# Substitutions in a minibinder designed against a Thermotoga sigma-70 domain protein

The target was an RNA polymerase sigma-70 region 2 domain-containing protein from unclassified Thermotoga.

Target sequence: MKSRTERNELFMKYIPLMRSTASRFWKKYKKKIMSYEDLYQTICYLFLYAYELWDPERGKFGPHLKNVLEYKLKAMMKGEKAPRSKEYPFSFLKPKYTLKEEVG

Starting binder sequence: MKKLSKEELIEALEEFLEFLRRKAKASGDSDAEEAVEKFLEKARKAPDPHEAVLRFLRKVDVIIVLSSDSPKEAEELLRKFRELRRAIRQQ

Structure prediction before any mutation:
């Protein structure tokens, strides 16, 4: 079943995918992105989110991770906050491209 | 808001990294522990900080994930490190 050891093995296994994803979004959207390092860190956070949601009985982790990264990063490019990050958004966008904190 | 000096930022970074080293040791992750030790040595030499160190700073995110017991703990540590990294880059 899911464990910290399994999580860490998958994390190391998929570092190339995470780096590739970071490079693609950076090259395409760098004018809106705060820094490459913020983008990569958000991707590390999204890995943890993807792993927590992953159901091994429904599919393999690789495709699941790829889909979560693509979907969530695209949503965040539109100004949405990172999943589950209520107190401090993990947005990798420059401030003017993020959603406002005001009631809305 | 108090702006930290370059020396204060390096001290804060060293304290954060020492915490991570201890956490990696408690987890039995000797590769992560060694990586943190090598990074601390490079930070103390005060190199041209931005370009020479940036690749090692990316490893800190990896170490945080590997060393964290839960997603909530990882989020807290990643957020704290992001703030440190941003402050150092402004120097």
């Amino acid at each position: 079943m899911k464990s910290r050891t399994e999580r860490n093995e998958l994390f190391m296994k998929y570092i190339p995918l995470m780096r590739s994803t970071a490079s693609r979004f950076w090259k395409k959207y760098k004018k809106k992105i705060m820094s490459y390092e913020d983008l990569y860190q958000t991707i590390c956070y999204l890995f943890l989110y993807a792993y927590e949601l992953w159901d091994p009985e429904r599919g393999k982790f690789g495709p699941h991770l790829k889909n979560v990264l693509e979907y969530k990063l695209k949503a965040m490019m539109k100004g949405e906050k990172a999943p589950r990050s209520k107190e401090y958004p993990f947005s990798f966008l420059k401030p003017k491209y993020t959603l406002k904190e005001e009631v809305g | 808001m108090k702006k930290l000096s370059k020396e204060e930022l390096i001290e804060a970074l060293e304290e954060f990294l020492e915490f991570l080293r201890r956490k990696a040791k408690a987890s039995g992750d000797s590769d992560a522990e060694e990586a943190v030790e090598k990074f601390l040595e490079k930070a103390r030499k005060a190199p041209d900080p931005h370009e020479a160190v940036l690749r090692f700073l990316r490893k800190v995110d990896v170490i945080i994930v590997l060393s964290s017991d839960s997603p909530k703990e990882a989020e807290e540590l990643l957020r704290k490190f992001r703030e440190l990294r941003r402050a150092i880059r402004q120097q």

All structures were predicted, and every binding outcome was computed from their interfaces rather than measured.

## p.Lys72Glu

Substituting p.Lys72Glu in helix 4 of the binder left predicted binding essentially unchanged. Neither lysine nor glutamate touched the target consistently, which probably explained the indifference to charge. The starting design remained the template, the best design so far.

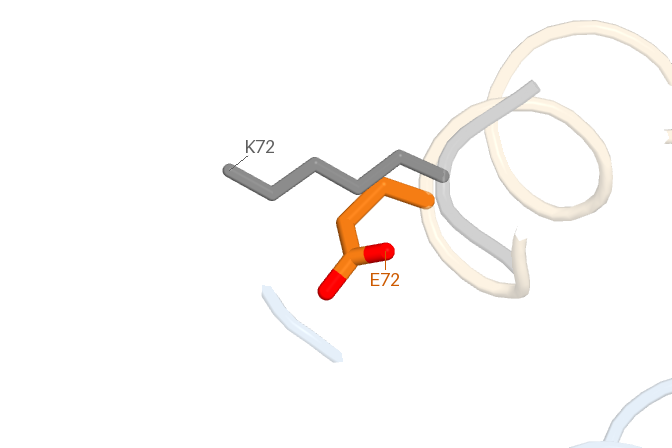
The p.Lys72Glu site, with the old side chain gray and the new one orange; target residues, blue in other close-ups, were too distant to draw. In every panel, a dashed line is a polar contact in that particular model; the text follows the consensus of the predictions, so the two can differ.

## p.Arg85Ser and p.Arg86Lys

Together, p.Arg85Ser and p.Arg86Lys were predicted to impair binding. Both helix 4 arginines had formed salt bridges with target Asp38, and Arg85 had also hydrogen-bonded to target Gln41 and the Glu37 backbone. Ser85 made no lasting contact, and Lys86 only grazed Asp38. Binder Arg89 picked up a bridge to Asp38, apparently without compensating.

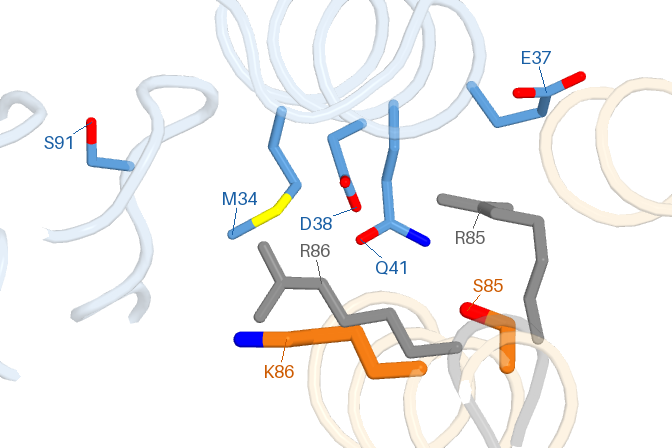
p.Arg85Ser and p.Arg86Lys near target Glu37, Asp38 and Gln41.

## p.Val65Lys and p.Glu83Ala

The variant combining p.Val65Lys and p.Glu83Ala showed a large predicted loss and could not be placed reliably on the target. Val65, in helix 3, had rested against target Phe11 and Leu48, whereas Glu83 had no regular partner. Burying a charge in that hydrophobic patch was the likelier cause, although neither substitution was tested alone.

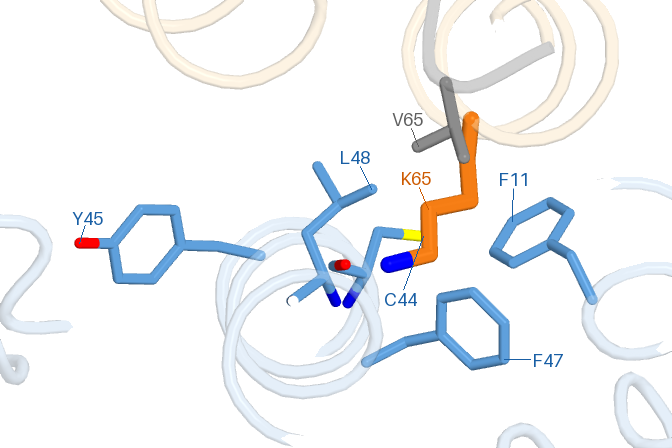
p.Val65Lys, overlaid on the earlier design's pose, near target Phe11, Cys44 and Leu48.

## p.Arg58Met and p.Asp61Lys

Predicted binding was far weaker with p.Arg58Met and p.Asp61Lys, and no dependable binding mode emerged. In helix 3 of the template, Arg58 lay against target Tyr36 and paired with Glu37, while Asp61 hydrogen-bonded to target Gln41. Methionine cannot form a salt bridge, and lysine is longer than aspartate and opposite in charge, so either could have contributed.

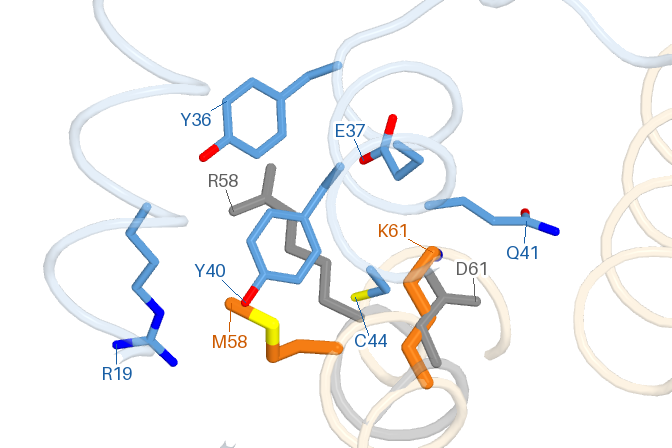
p.Arg58Met and p.Asp61Lys near target Tyr36, Glu37 and Gln41.

## p.Ser27Gly and p.Leu78Met

The pair p.Ser27Gly and p.Leu78Met was predicted to improve binding and became the template. Met78, in helix 4, kept the leucine's contacts with target Gln41, Tyr45 and Phe90 and also reached Cys44. Binder Val65 gained contact with that cysteine too, and binder Pro71 with target Leu48 and Glu52.

Gly27, in helix 1, gave up the serine's hydrogen bond to target Arg4, and binder Arg82 lost those to target Thr42 and the Asp38 backbone. Better packing around the flexible methionine may have outweighed these losses, but the substitutions were not separated.

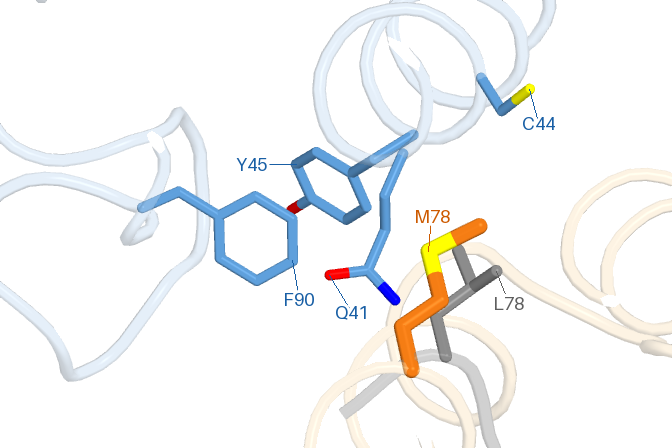
p.Leu78Met among target Gln41, Cys44, Tyr45 and Phe90.

## p.Arg85His and p.Arg86Thr

The calculation strongly disfavored p.Arg85His with p.Arg86Thr. Both salt bridges from these positions to target Asp38 disappeared: His85 barely reached Glu37 and Asp38, and Thr86 also lost the packing against target Met34. Binder Arg89 switched from Glu37 to Asp38. Shorter, largely uncharged side chains seemed poorly suited to this acidic patch.

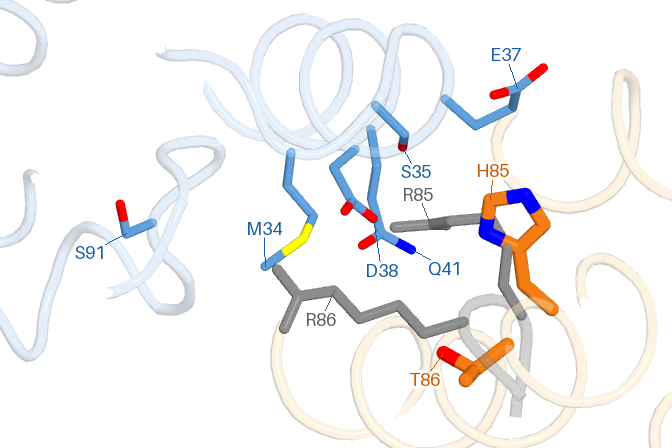
p.Arg85His and p.Arg86Thr near target Met34, Glu37 and Asp38.

## p.Arg89Gln

A predicted gain followed p.Arg89Gln, which was carried into the template. Near the end of helix 4, a salt bridge to target Glu37 became a hydrogen bond to the same residue. This exchange did not itself explain the gain, though a neutral amide may have eased charge crowding beside binder Arg85 and Arg86.

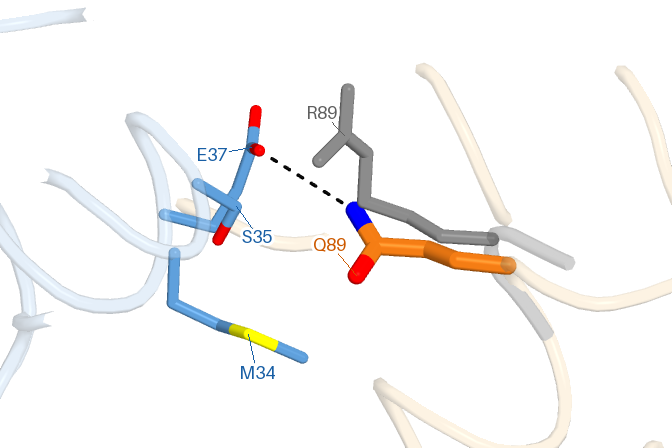
p.Arg89Gln near target Met34, Ser35 and Glu37.

## p.Asp69Glu

The calculation was indifferent to p.Asp69Glu, and the template stood. In the binder loop between helices 3 and 4, either acid formed a salt bridge with target Arg4, suggesting room for the extra methylene group.

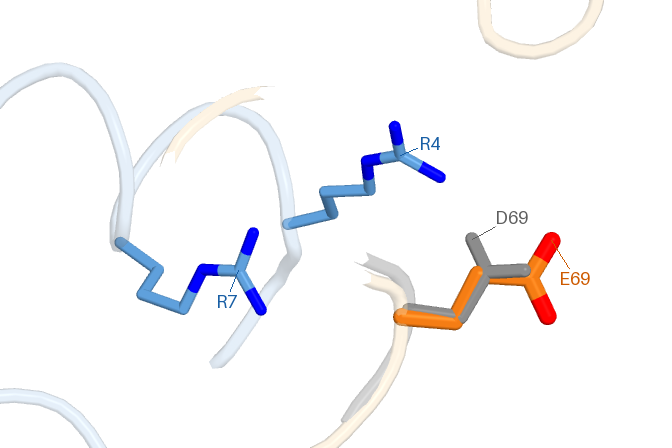
p.Asp69Glu near target Arg4 and Arg7.

## p.Arg58Gln

With p.Arg58Gln, predicted binding was about the same, so the template kept arginine. Gln58 only brushed the target, giving up the salt bridge to Glu37 and the packing against Tyr36 and Tyr40. Those contacts thus appeared dispensable, which cast more suspicion on p.Asp61Lys in the earlier pair.

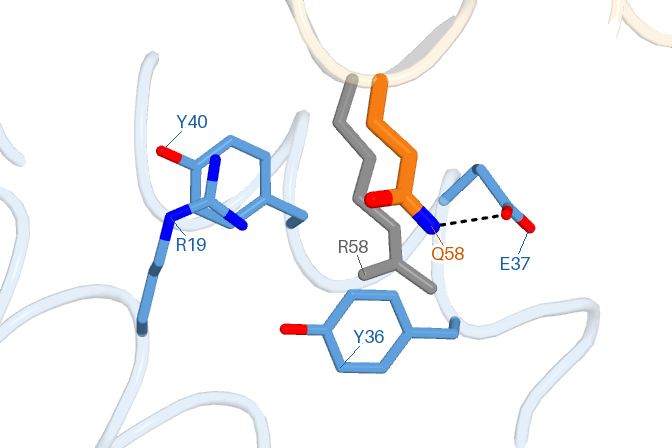
p.Arg58Gln near target Arg19, Tyr36, Glu37 and Tyr40.

## p.Lys72Glu

Tested on the current template, p.Lys72Glu produced neither a predicted gain nor a loss and was not retained. Unlike the lysine, Glu72 now engaged the target, forming a salt bridge with Arg84 but lying close to the like-charged Glu52. Attraction and repulsion may have canceled.

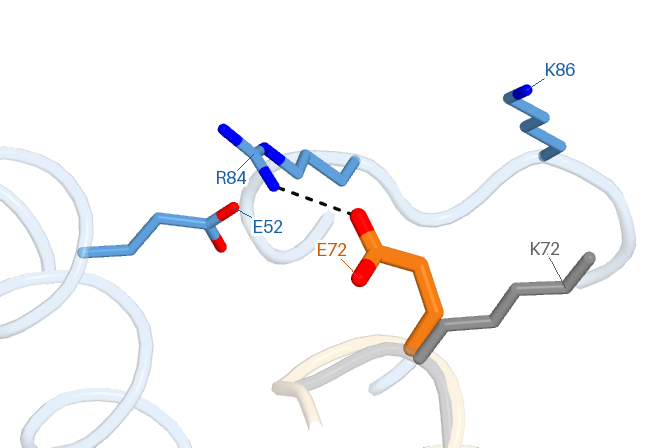
p.Lys72Glu near target Glu52, Arg84 and Lys86.

## p.Arg79Leu and p.Phe81Asn

Combining p.Arg79Leu and p.Phe81Asn in helix 4 was predicted to impair binding severely. Leu79 lay against target Phe90 but lacked the arginine's salt bridge to Glu87. Binder Asp29 and Gln89 lost hydrogen bonds to target Asn8 and Glu37, respectively, although binder Arg82 gained a bridge to Asp38.

Position 81 scarcely touched the target with either residue, so asparagine may instead have disturbed the binder's own packing. The loss could not be assigned to one substitution.

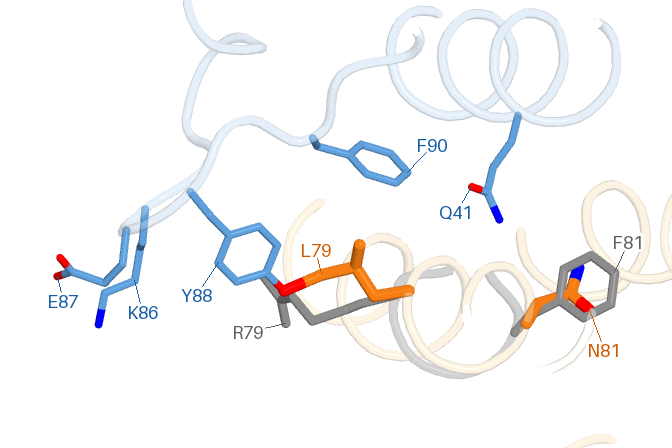
p.Arg79Leu and p.Phe81Asn near target Gln41, Glu87 and Phe90.

## p.Arg58Trp

Predicted binding held roughly level with p.Arg58Trp, leaving the template unchanged. The indole packed against target Arg19 and Tyr40 without a bridge to Glu37, and binder Val62 gained contacts with target Ile15 and Tyr40. As with glutamine, position 58 appeared tolerant, and the added packing brought no net advantage.

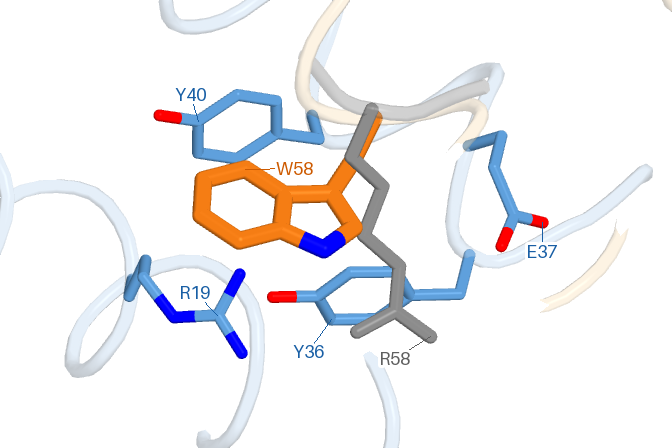
p.Arg58Trp near target Arg19, Glu37 and Tyr40.

## p.Ser67Ala

The substitution p.Ser67Ala was neutral in the calculation and was not adopted. This residue, at the end of helix 3, hydrogen-bonded to target Arg4 through its backbone, which alanine did equally without a hydroxyl.

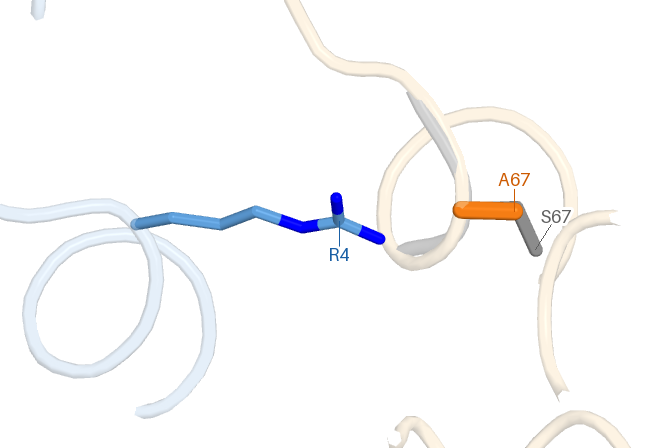
p.Ser67Ala beside target Arg4.

## p.Met78Val and p.Arg86Leu

A large predicted loss accompanied p.Met78Val with p.Arg86Leu, and the complex could not be modeled with confidence. The short, branched valine was unlikely to span target Gln41, Cys44 and Tyr45 as methionine had, and leucine could not replace the arginine's salt bridge to target Asp38. Either defect might have been responsible.

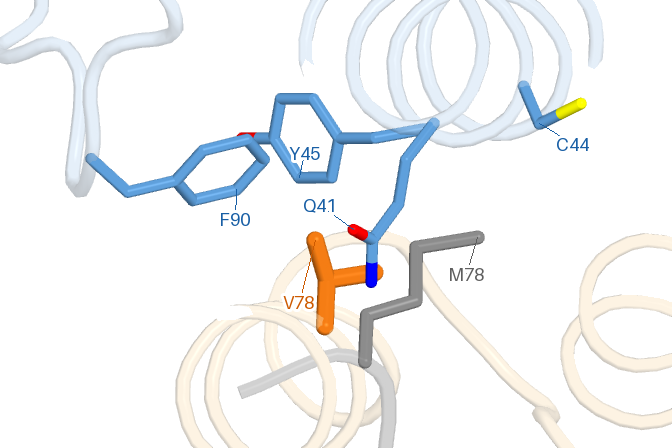
p.Met78Val near target Gln41, Cys44, Tyr45 and Phe90.

## p.Leu66Tyr and p.Asp69Glu

The variant carrying p.Leu66Tyr and p.Asp69Glu had weaker predicted binding. Tyr66 preserved the leucine's contacts with target Asn8, Phe11 and Met12, and Glu69 still paired with target Arg4. Binder Val65 and Pro71 gained aromatic neighbors on the target, but binder Asp29 lost target Asn8 and binder Arg58 lost target Tyr36 and Glu37. Because p.Asp69Glu alone had been neutral, the bulkier tyrosine was the probable cause, perhaps by shifting the binder.

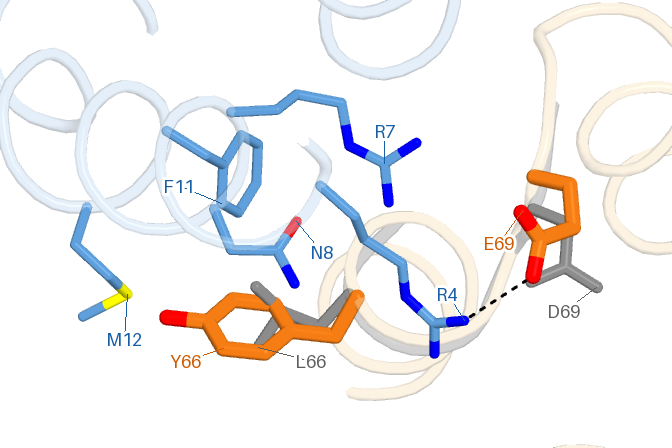
p.Leu66Tyr and p.Asp69Glu near target Arg4, Asn8, Phe11 and Met12.

## p.Lys72Ser and p.Arg85Ala

Introducing p.Lys72Ser and p.Arg85Ala was predicted to impair binding. Position 72 stayed clear of the target with either residue, whereas Ala85 lost the arginine's packing on target Glu37 and its salt bridge to Asp38. That deficit was the likelier explanation, even though binder Arg82 formed its own bridge to Asp38.

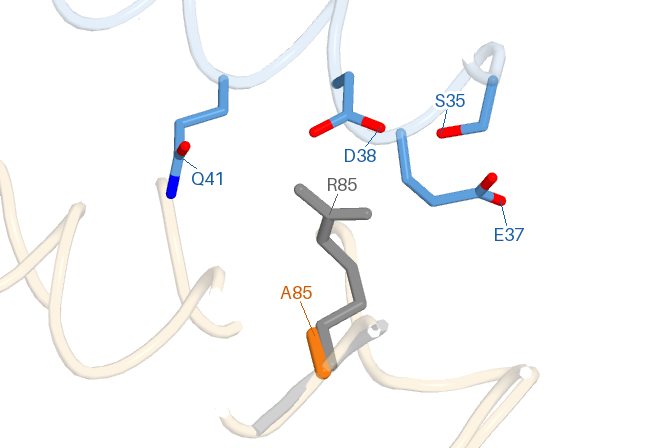
p.Arg85Ala near target Glu37, Asp38 and Gln41.

## p.Asp61Ser

On its own, p.Asp61Ser was disfavored by the calculation. Ser61 still touched target Gln41 but no longer hydrogen-bonded to it, and binder Arg82 lost its bond to the same glutamine. The aspartate may therefore have organized a small polar network around Gln41.

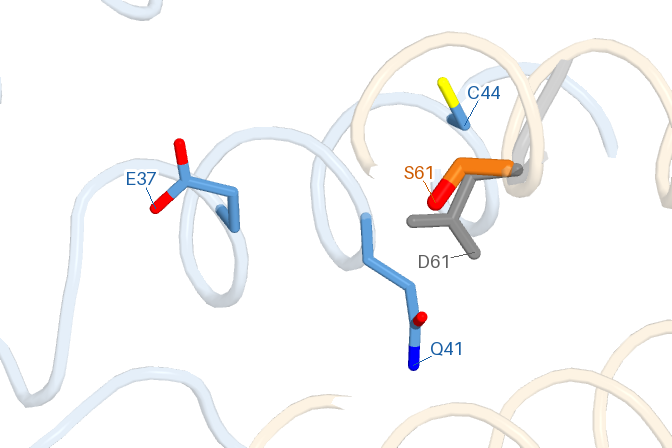
p.Asp61Ser near target Glu37, Gln41 and Cys44.

## p.Asp61Glu

The substitution p.Asp61Glu gave a predicted loss. Glu61 kept the charge and the hydrogen bond to target Gln41 and added packing against Tyr40, so the contacts offered no clear explanation. Taken with the serine result, this suggested that the site needed both the carboxylate and the short reach of aspartate.

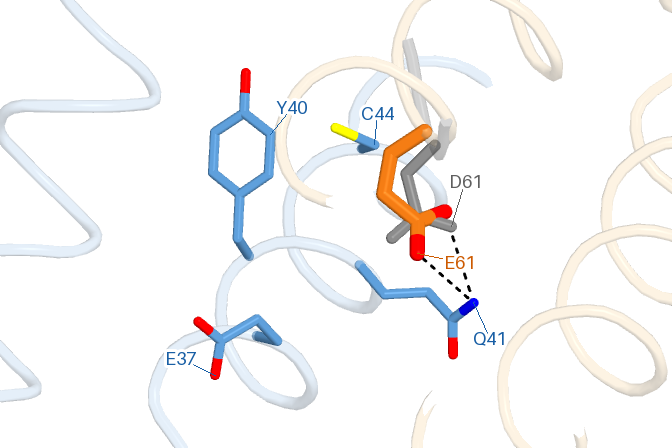
p.Asp61Glu near target Tyr40, Gln41 and Cys44.

## p.Arg85His

Predicted binding was much weaker with p.Arg85His alone. His85 still lay against target Glu37 but formed no salt bridge with Asp38, and binder Gln89 lost its hydrogen bond to Glu37. A new bridge from binder Arg82 to Asp38 did not appear to compensate. This variant isolated the importance of Arg85, although the missing bridge did not explain why histidine fared worse than the alanine-containing pair.

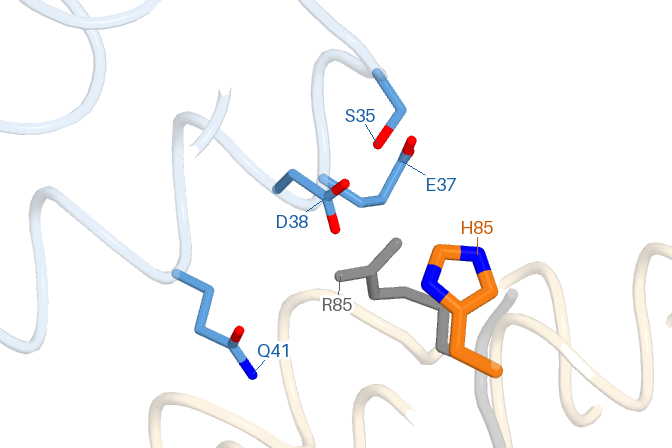
p.Arg85His near target Glu37, Asp38 and Gln41.

## The design with p.Ser27Gly, p.Leu78Met and p.Arg89Gln

The best design overall carried these three substitutions. Its predicted binding was far stronger than that of the starting design, and its interface was modeled with confidence.

Final binder sequence: MKKLSKEELIEALEEFLEFLRRKAKAGGDSDAEEAVEKFLEKARKAPDPHEAVLRFLRKVDVIIVLSSDSPKEAEELMRKFRELRRAIQQQ

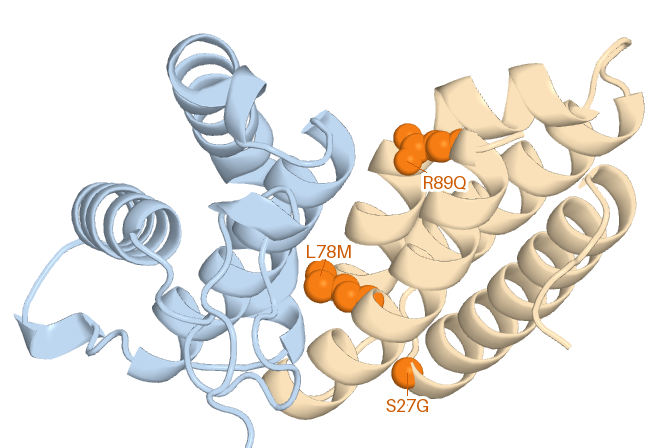
The final complex, with the target pale blue, the binder pale orange and side chains that differ from the start as orange spheres.

## What the predictions favor against this target

The predictions favored a hydrophobic center supplied by binder helices 3 and 4. Val62, Val65 and Leu66 covered target Phe11 and its surroundings, and Met78 lay across target Gln41, Cys44 and Tyr45. Variants with lysine at 65, tyrosine at 66 or valine at 78 were disfavored, though each carried a second substitution.

The clearest polar preferences were binder Asp61 facing target Gln41, where neither serine nor glutamate served as well, and binder Arg85 facing target Asp38, where every variant replacing it was disfavored. Binder Arg79 and Arg86, paired with target Glu87 and Asp38, also appeared worth keeping, but were never changed alone. At binder position 89, neutral glutamine was preferred to arginine opposite target Glu37.

Backbone hydrogen bonds from binder residues 65 to 68 engaged target Arg4, Arg7 and Asn8, supported by either acid at position 69. Binder positions 58, 67 and 72 tolerated the single substitutions tested without a predicted gain. Overall, the calculation favored close hydrophobic packing and a few precisely placed polar groups over simply adding bulk or salt bridges.